# Nanobody contacts on a phage DNA packaging protein

This site on a phage DNA packaging protein poses a problem of mixed chemistry. Charged helical residues lie beside small nonpolar strand residues and a loop carrying a tryptophan, so a binder must cover hydrophobic surface while satisfying nearby polar groups. All structures and outcomes here came from computation, and no affinity was measured.

Target: MPDYAFYRESYLGEDIPEAQFPRFLRRAEAELARMRDVYAVAPRPGLDPDNAEAMALCAIADAVYEFAQEDEARGLSGMTVGSVSESYTAPPELCATTLALRAAHYRHEAGYYLQIGRWLPHA

Starting nanobody: QVQLQESGGGLVQAGGSLRLSCAGSGRTSGIDIVAWFRQAPGKEREFVSSILTSNNFTVYRDSVKGRFTIARDNAANAVYLQMNSLKPEDTAVYYCAAFDSRRDESYWGQGTQVTVSS

Predicted starting complex, target first:
């Protein structure tokens, strides 16, 4: 699994603060796990398998972070942590279409490092 | 055409072990990935483990890491799933699947039942 040093020095990530990286990495792991339920996922040829997976996780983590920032801005514009009530509502309702588009985006980002095919359903 | 045949399922007590086999026949030389999936009643099919045929790189679902081991026997044209420390939540029909990335085609076995009693 990538650590923050890998994120900064190998993946060259700049967006996720160190304190938040474990949280967004865990979300990225969940997204990659969901991909494997539907898609045949393998390292792209010529890449070291462990490195390819770590790079893909960093790419997904960046995308999850970006969407989280967008969601906060839409639902929480002007709020600050600490001096503001923690009773804010959940981010704006995410419809099935939005979630599907985000899943496709994560798959696209992982695709720079991973080969992604489609499993057909069992009869 | 690729045909897959699973075997090795059965009834076992919690903490026990089973070894599943997936025997391949037909034009298997184009297969890039072999995977095990499972589906419990009332649940969606889920990924369990996979092995890359080129270099034997393996992936495991988090809930089975350390308990399950996938391995390939190229001479036997077979893939195995060794399942140790089985839990009732491992109860499912287990499917072997193979993917040919050049043809963008997948092949599935018929499944083998694994039942883990408490």
């Amino acid at each position: 699994m990538p650590d923050y040093a890998f994120y900064r020095e190998s993946y060259l990530g700049e967006d996720i603060p160190e304190a938040q990286f474990p949280r967004f990495l865990r979300r990225a792991e969940a997204e990659l796990a969901r991909m494997r339920d539907v898609y045949a996922v393998a390292p792209r040829p010529g890449l070291d398998p462990d490195n390819a997976e770590a790079m893909a996780l960093c790419a997904i983590a960046d995308a999850v972070y970006e969407f989280a920032q967008e969601d906060e801005a839409r639902g929480l514009s002007g709020m600050t942590v600490g001096s503001v009530s923690e009773s804010y509502t959940a981010p704006p309702e995410l419809c099935a279409t939005t979630l599907a588009l985000r899943a496709a985006h994560y798959r696209h980002e992982a695709g720079y490092y991973l080969q992604i095919g489609r499993w057909l359903p069992h009869a | 055409q690729v045909q897959l045949q699973e075997s090795g399922g059965g009834l076992v007590q919690a903490g026990g072990s089973l070894r599943l086999s997936c025997a391949g026949s037909g034009r298997t030389s184009g297969i890039d990935i072999v995977a095990w999936f499972r589906q419990a009643p009332g649940k969606e099919r889920e990924f369990v483990s996979s092995i890359l045929t080129s270099n034997n790189f393996t992936v495991y679902r988090d809930s089975v890491k350390g308990r399950f081991t996938i391995a390939r026997d190229n001479a036997a044209n077979a893939v195995y799933l060794q399942m140790n420390s089985l839990k009732p939540e491992d109860t499912a029909v287990y499917y072997c699947a193979a993917f040919d990335s050049r043809r963008d085609e997948s092949y599935w076995g018929q499944g083998t039942q694994v039942t883990v009693s408490s």

Numbering is sequential along each chain rather than by an antibody scheme. Mutations were always in the nanobody, and each trial was compared with the reference, the best design up to that point.

## CDR3 and the target's tryptophan loop

Trial 1 made A97D in CDR3, where the alanine rested against target W119. The predicted loss was large, and the mutation was dropped. No reliable complex emerged, probably because a carboxylate is costly to bury against an indole ring.

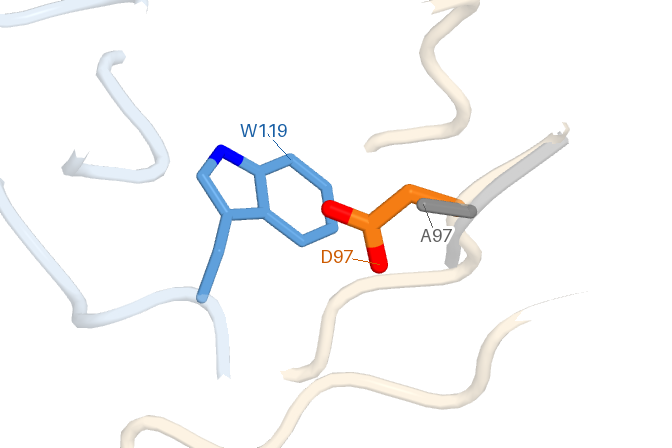
A97D beside target W119, overlaid on the reference pose, with the old side chain gray, the new one orange and target residues blue. Only one of the repeated predictions is pictured each time, with dashes for its possible hydrogen bonds; only those that persist from model to model count as bonds in the text.

Trial 2 combined F99Y/D104G in CDR3. F99 lay against target A40, G117 and W119, while D104 grazed target R118. The pair was predicted to be tolerated, with no real change, and was not kept. Y99 preserved the ring's contacts and added R118, but G104 had no lasting partner and binder W108 lost target H122.

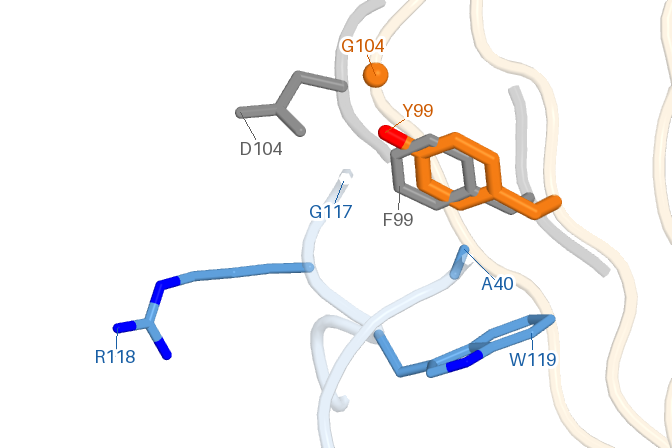
F99Y/D104G with target A40, G117, R118 and W119.

Trial 3 replaced the same phenylalanine on its own, with F99K. The modelled interaction got stronger, and this became the reference. K99 still covered target A40 and W119 and formed a hydrogen bond to the R118 backbone. Binder S106 gained contact with target L120, although I33 eased off A40 and A42. Lysine plausibly offered both a nonpolar stem and a polar anchor.

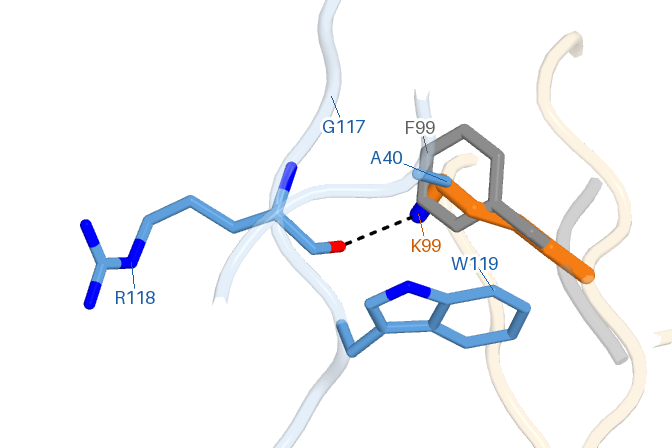
F99K with target A40, G117, R118 and W119.

Trial 4 reversed that charge with K99E, at the lysine touching target A40, W119 and the R118 backbone. It was predicted to be severely damaging and was discarded. No credible binding mode remained. Glutamate cannot donate a hydrogen bond to a backbone carbonyl, and its charge may have been poorly solvated there.

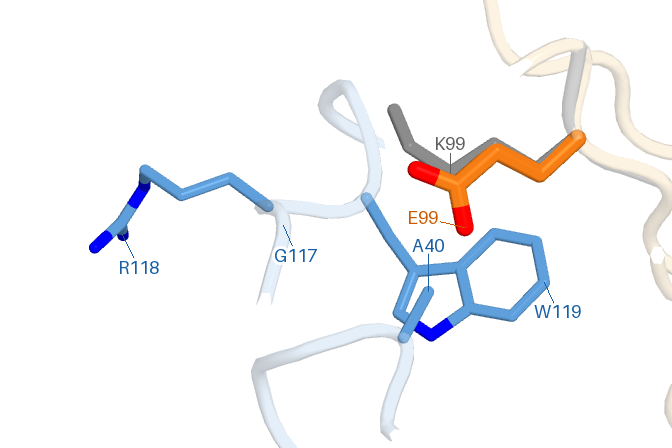
K99E overlaid on the reference pose, with target A40, G117, R118 and W119.

Trial 5 paired F57M/K99D, changing the CDR2 ring on target P43, P49 and E53 along with the lysine beside W119. A large predicted loss left the reference unchanged. The complex could not be placed with confidence. Another acid at 99 was the likely culprit, but the methionine's share was unknown.

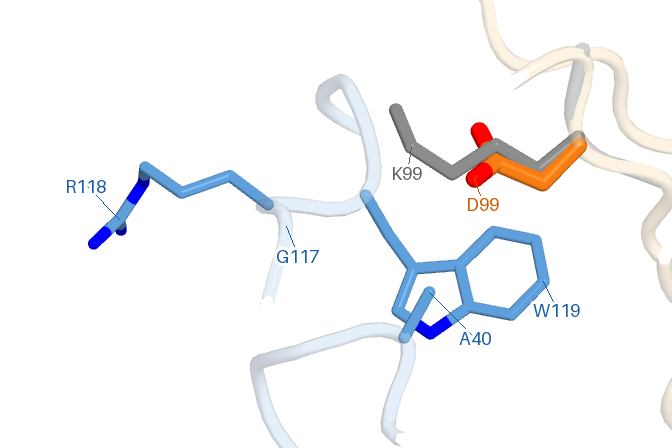
K99D overlaid on the reference pose, with target A40, G117, R118 and W119.

Trial 6 introduced S101H in CDR3, where the serine now only brushed target Q115. The modelled interaction became much weaker, and the variant was set aside. With no dependable structure to inspect, the cause was unclear, though the larger ring may have fitted poorly in this background.

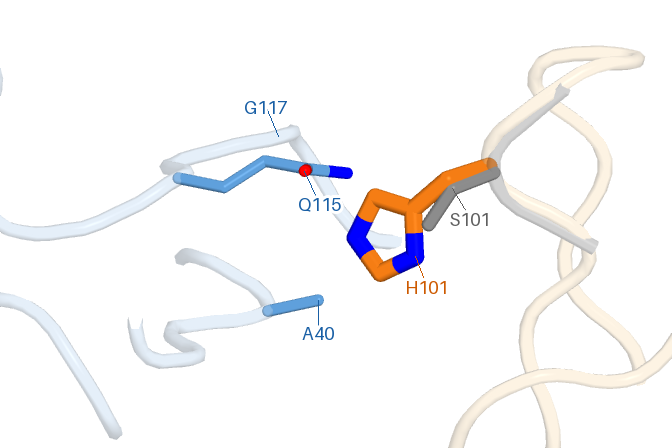
S101H overlaid on the reference pose, with target A40, Q115 and G117.

## CDR2 and the flanks of the tryptophan contact

Trial 7 shortened a CDR2 side chain that touched target A42, with L52V. This was predicted to be advantageous and was carried forward. V52 retained A42, and binder S101 regained a hydrogen bond to target Q115 seen in the starting design. The smaller residue may have let the loops settle closer.

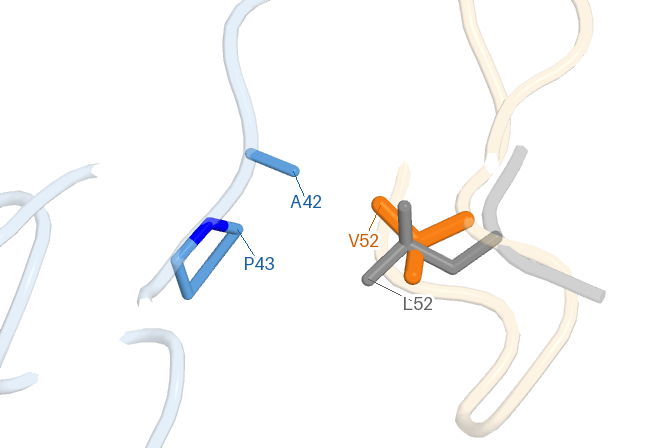
L52V with target A42 and P43.

In trial 8, A35G removed a CDR1 methyl group that met target W119. The result was a predicted loss, so alanine stayed. G35 scarcely reached the tryptophan, suggesting a small packing gap or a looser backbone.

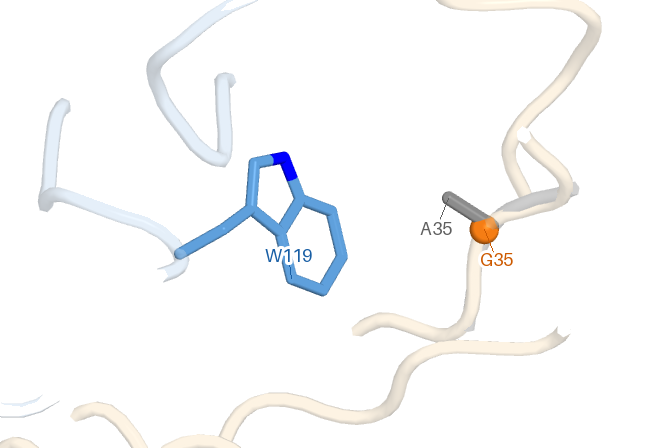
A35G with target W119.

Trial 9 made F57N/E105I. F57 covered target P43, P49 and E53, and E105 in CDR3 skimmed target L120. The pair was predicted to be highly damaging and was rejected. N57 only grazed P49, I105 found no stable partner, and the bond from binder S101 to target Q115 disappeared. Losing aromatic packing on the prolines probably mattered, though the mutations were not separated.

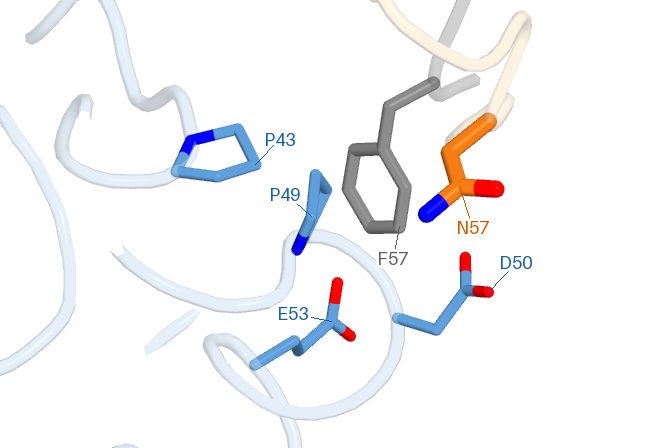
F57N with target P43, P49, D50 and E53.

Trial 10 tested S106V in CDR3. The serine touched target W119 and L120 and hydrogen-bonded to the L120 backbone. The modelled interaction weakened sharply, and serine was retained. V106 kept only W119, while binder W108 picked up packing on L120. That extra nonpolar contact apparently could not replace the hydrogen bond.

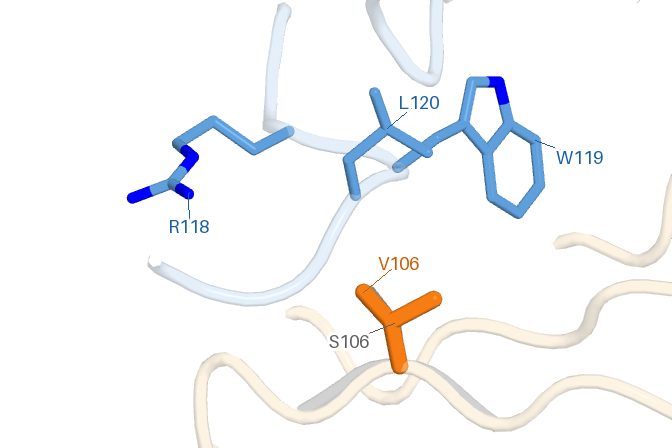
S106V with target R118, W119 and L120.

Trial 11 changed two serines with S101D/S106T, the first bonded to target Q115 and the second to the L120 backbone. A large predicted loss ruled the pair out. No trustworthy pose was obtained. Threonine kept a hydroxyl, so its branching, the new charge at 101, or both may have been responsible.

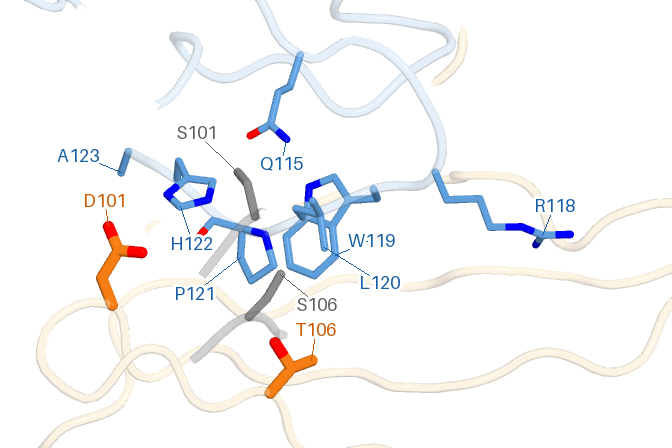
S101D/S106T overlaid on the reference pose, with target Q115 and R118 through A123.

Trial 12 returned to the ring on target P43, P49 and E53 with F57V. Predicted binding became far weaker, and the reference stood. V57 touched both prolines but lost E53. Binder I33 gained target W119, while F47 lost packing on target D37 and W108 on H122. Hydrophobicity alone seemed insufficient without the ring's breadth.

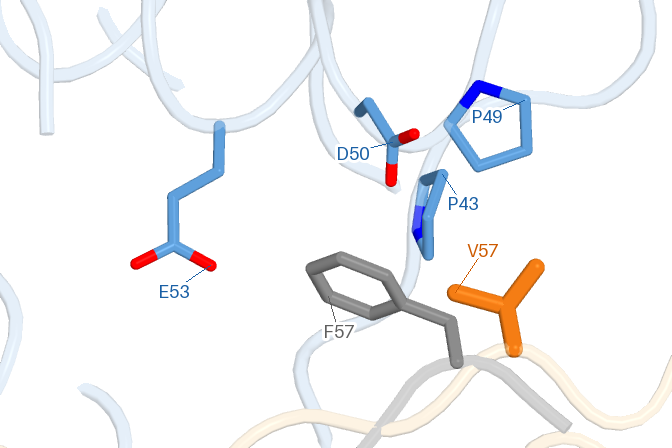
F57V with target P43, P49, D50 and E53.

## The target strand and its surroundings

Trial 13 combined I33Y/S101H. I33 in CDR1 made only glancing contact with target A40, V41, A42 and W119, and S101 bonded to target Q115. The pair gave a predicted gain and became the reference. Y33 packed against those same residues and hydrogen-bonded to the V41 backbone, while H101 bonded to the A40 backbone and leaned on A40 and Q115. Binder R61 recovered its salt bridge to target D37, though A35 lost W119.

Both rings probably helped by engaging the strand's backbone. S101H had been damaging in trial 6, so its fit may have depended on Y33, V52 or both.

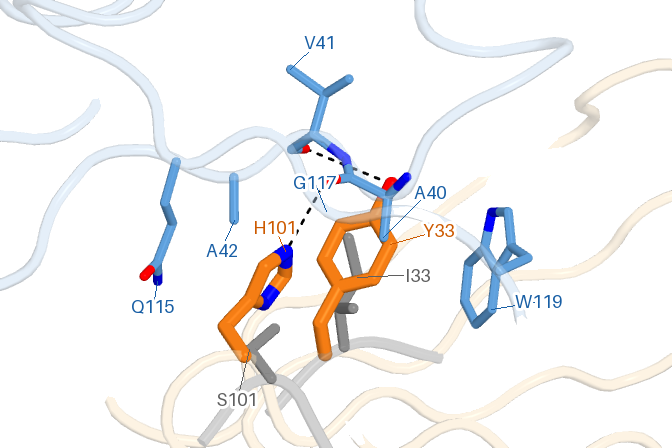
I33Y/S101H with target A40, V41, A42, Q115, G117 and W119.

Trial 14 made K99Y, at a lysine now touching target A40, G117 and W119 and bonded to the R118 backbone. Tyrosine was predicted to be tolerated, with no clear gain, so lysine remained. Y99 reproduced those interactions and also packed on R118, suggesting that a positive charge was not essential.

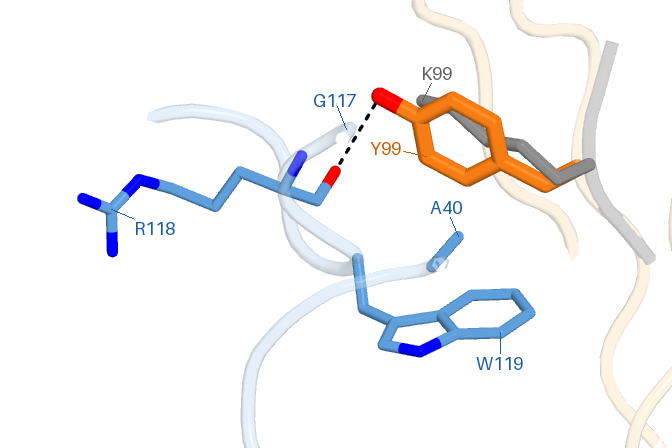
K99Y with target A40, G117, R118 and W119.

Trial 15 applied Y33N to the tyrosine spanning target A40 to A42 and W119. The predicted loss was large, and tyrosine was kept. The nanobody shifted, with N33 touching W119 and bonding to the L120 backbone, and binder A35 meeting W119 again. Asparagine was probably too short to hold the strand as the ring had.

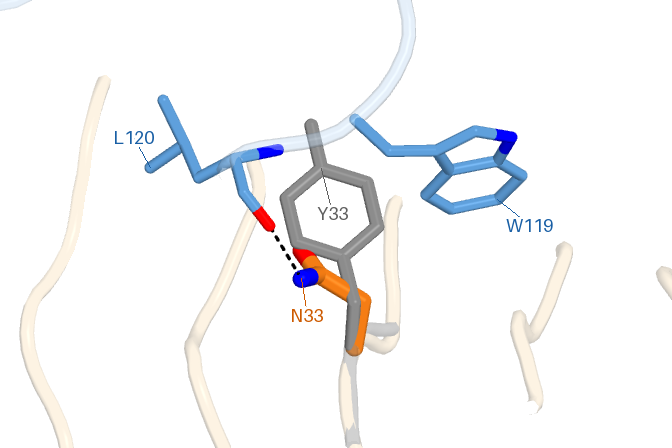
Y33N with target W119 and L120, the old binder overlaid on the new pose.

Trial 16 made N55M in CDR2, where the asparagine lightly touched target P49. The mutation was predicted to be strongly damaging and was dropped. The methionine made no persistent contact, and both the R61 salt bridge to target D37 and the S106 bond to target L120 vanished. Local contacts did not explain these distant losses.

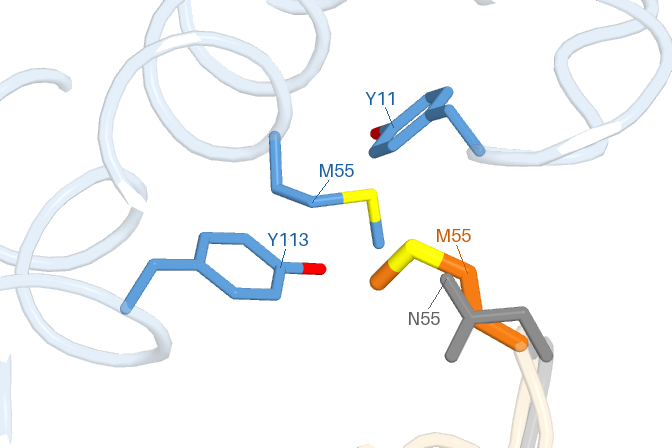
N55M with target Y11, M55 and Y113, the old binder overlaid on the new pose.

Trial 17 paired K99H/D104F, replacing the lysine bonded to the target R118 backbone and the aspartate that grazed R118. The modelled interaction got much weaker, and neither mutation was adopted. No convincing complex formed. Histidine may have lacked the reach of lysine or tyrosine, but the bulky F104 could equally have disturbed CDR3.

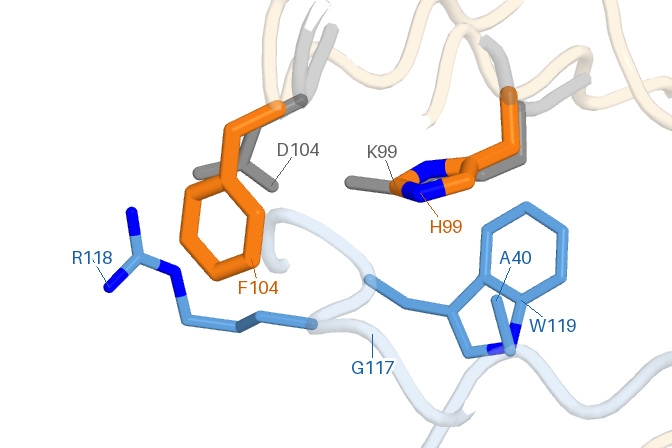
K99H/D104F overlaid on the reference pose, with target A40, G117, R118 and W119.

Trial 18 enlarged two residues with V59I/A98L. V59 in CDR2 rested on target R36, and A98 in CDR3 was in marginal contact with target W119. A large predicted loss kept the reference in place. The new residues touched the same partners, yet the nanobody moved. Added bulk may have displaced it, but the contacts did not single out either mutation.

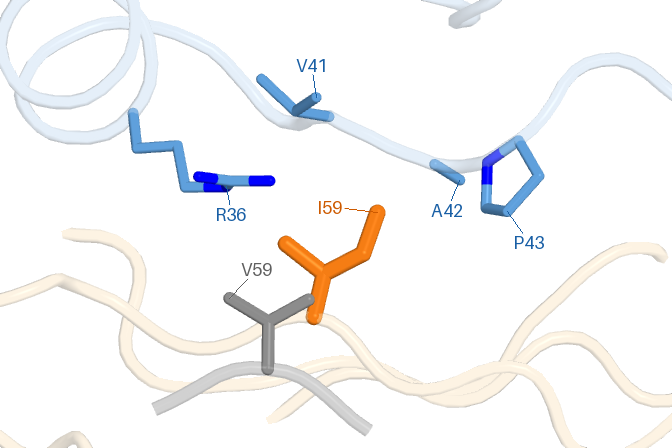
V59I with target R36, V41, A42 and P43.

## What the predictions favor at this site

The best design, from trial 13, carried I33Y/L52V/F99K/S101H. It showed a large predicted gain over the start and a confidently modelled interface.

Final nanobody: QVQLQESGGGLVQAGGSLRLSCAGSGRTSGIDYVAWFRQAPGKEREFVSSIVTSNNFTVYRDSVKGRFTIARDNAANAVYLQMNSLKPEDTAVYYCAAKDHRRDESYWGQGTQVTVSS

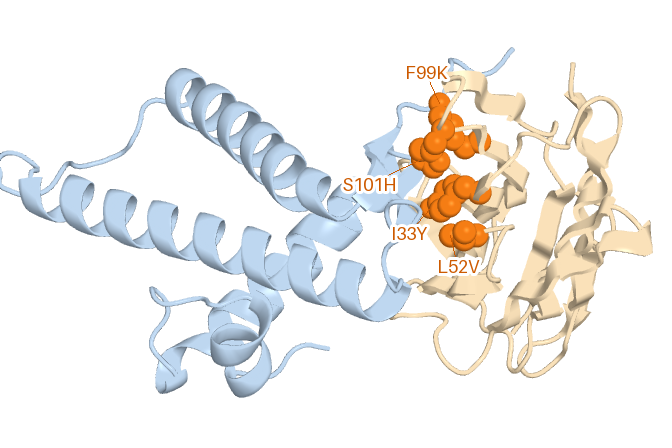
The final complex, with the target pale blue, the binder pale orange and side chains that differ from the start as orange spheres.

The predictions favored enclosing target W119 with binder F37, A97 and W108, while reaching the target's backbone with hydrogen bonds. Those came from tyrosine at 33 to V41, histidine at 101 to A40 (in the Y33/V52 background), lysine or tyrosine at 99 to R118, and S106 and W108 to L120. The target's prolines favored a broad ring at binder position 57, and valine did better than leaustine-sized bulk at 52. Binder F47, V59 and R61 held target R36 and D37, although F47, R61, F37 and W108 were never varied.

The predictions argued against acids at binder positions 97 and 99, glycine at 35, small side chains at 33 and 57, methionine at 55, loss of the hydroxyl at 106, and enlarging 59 and 98 together.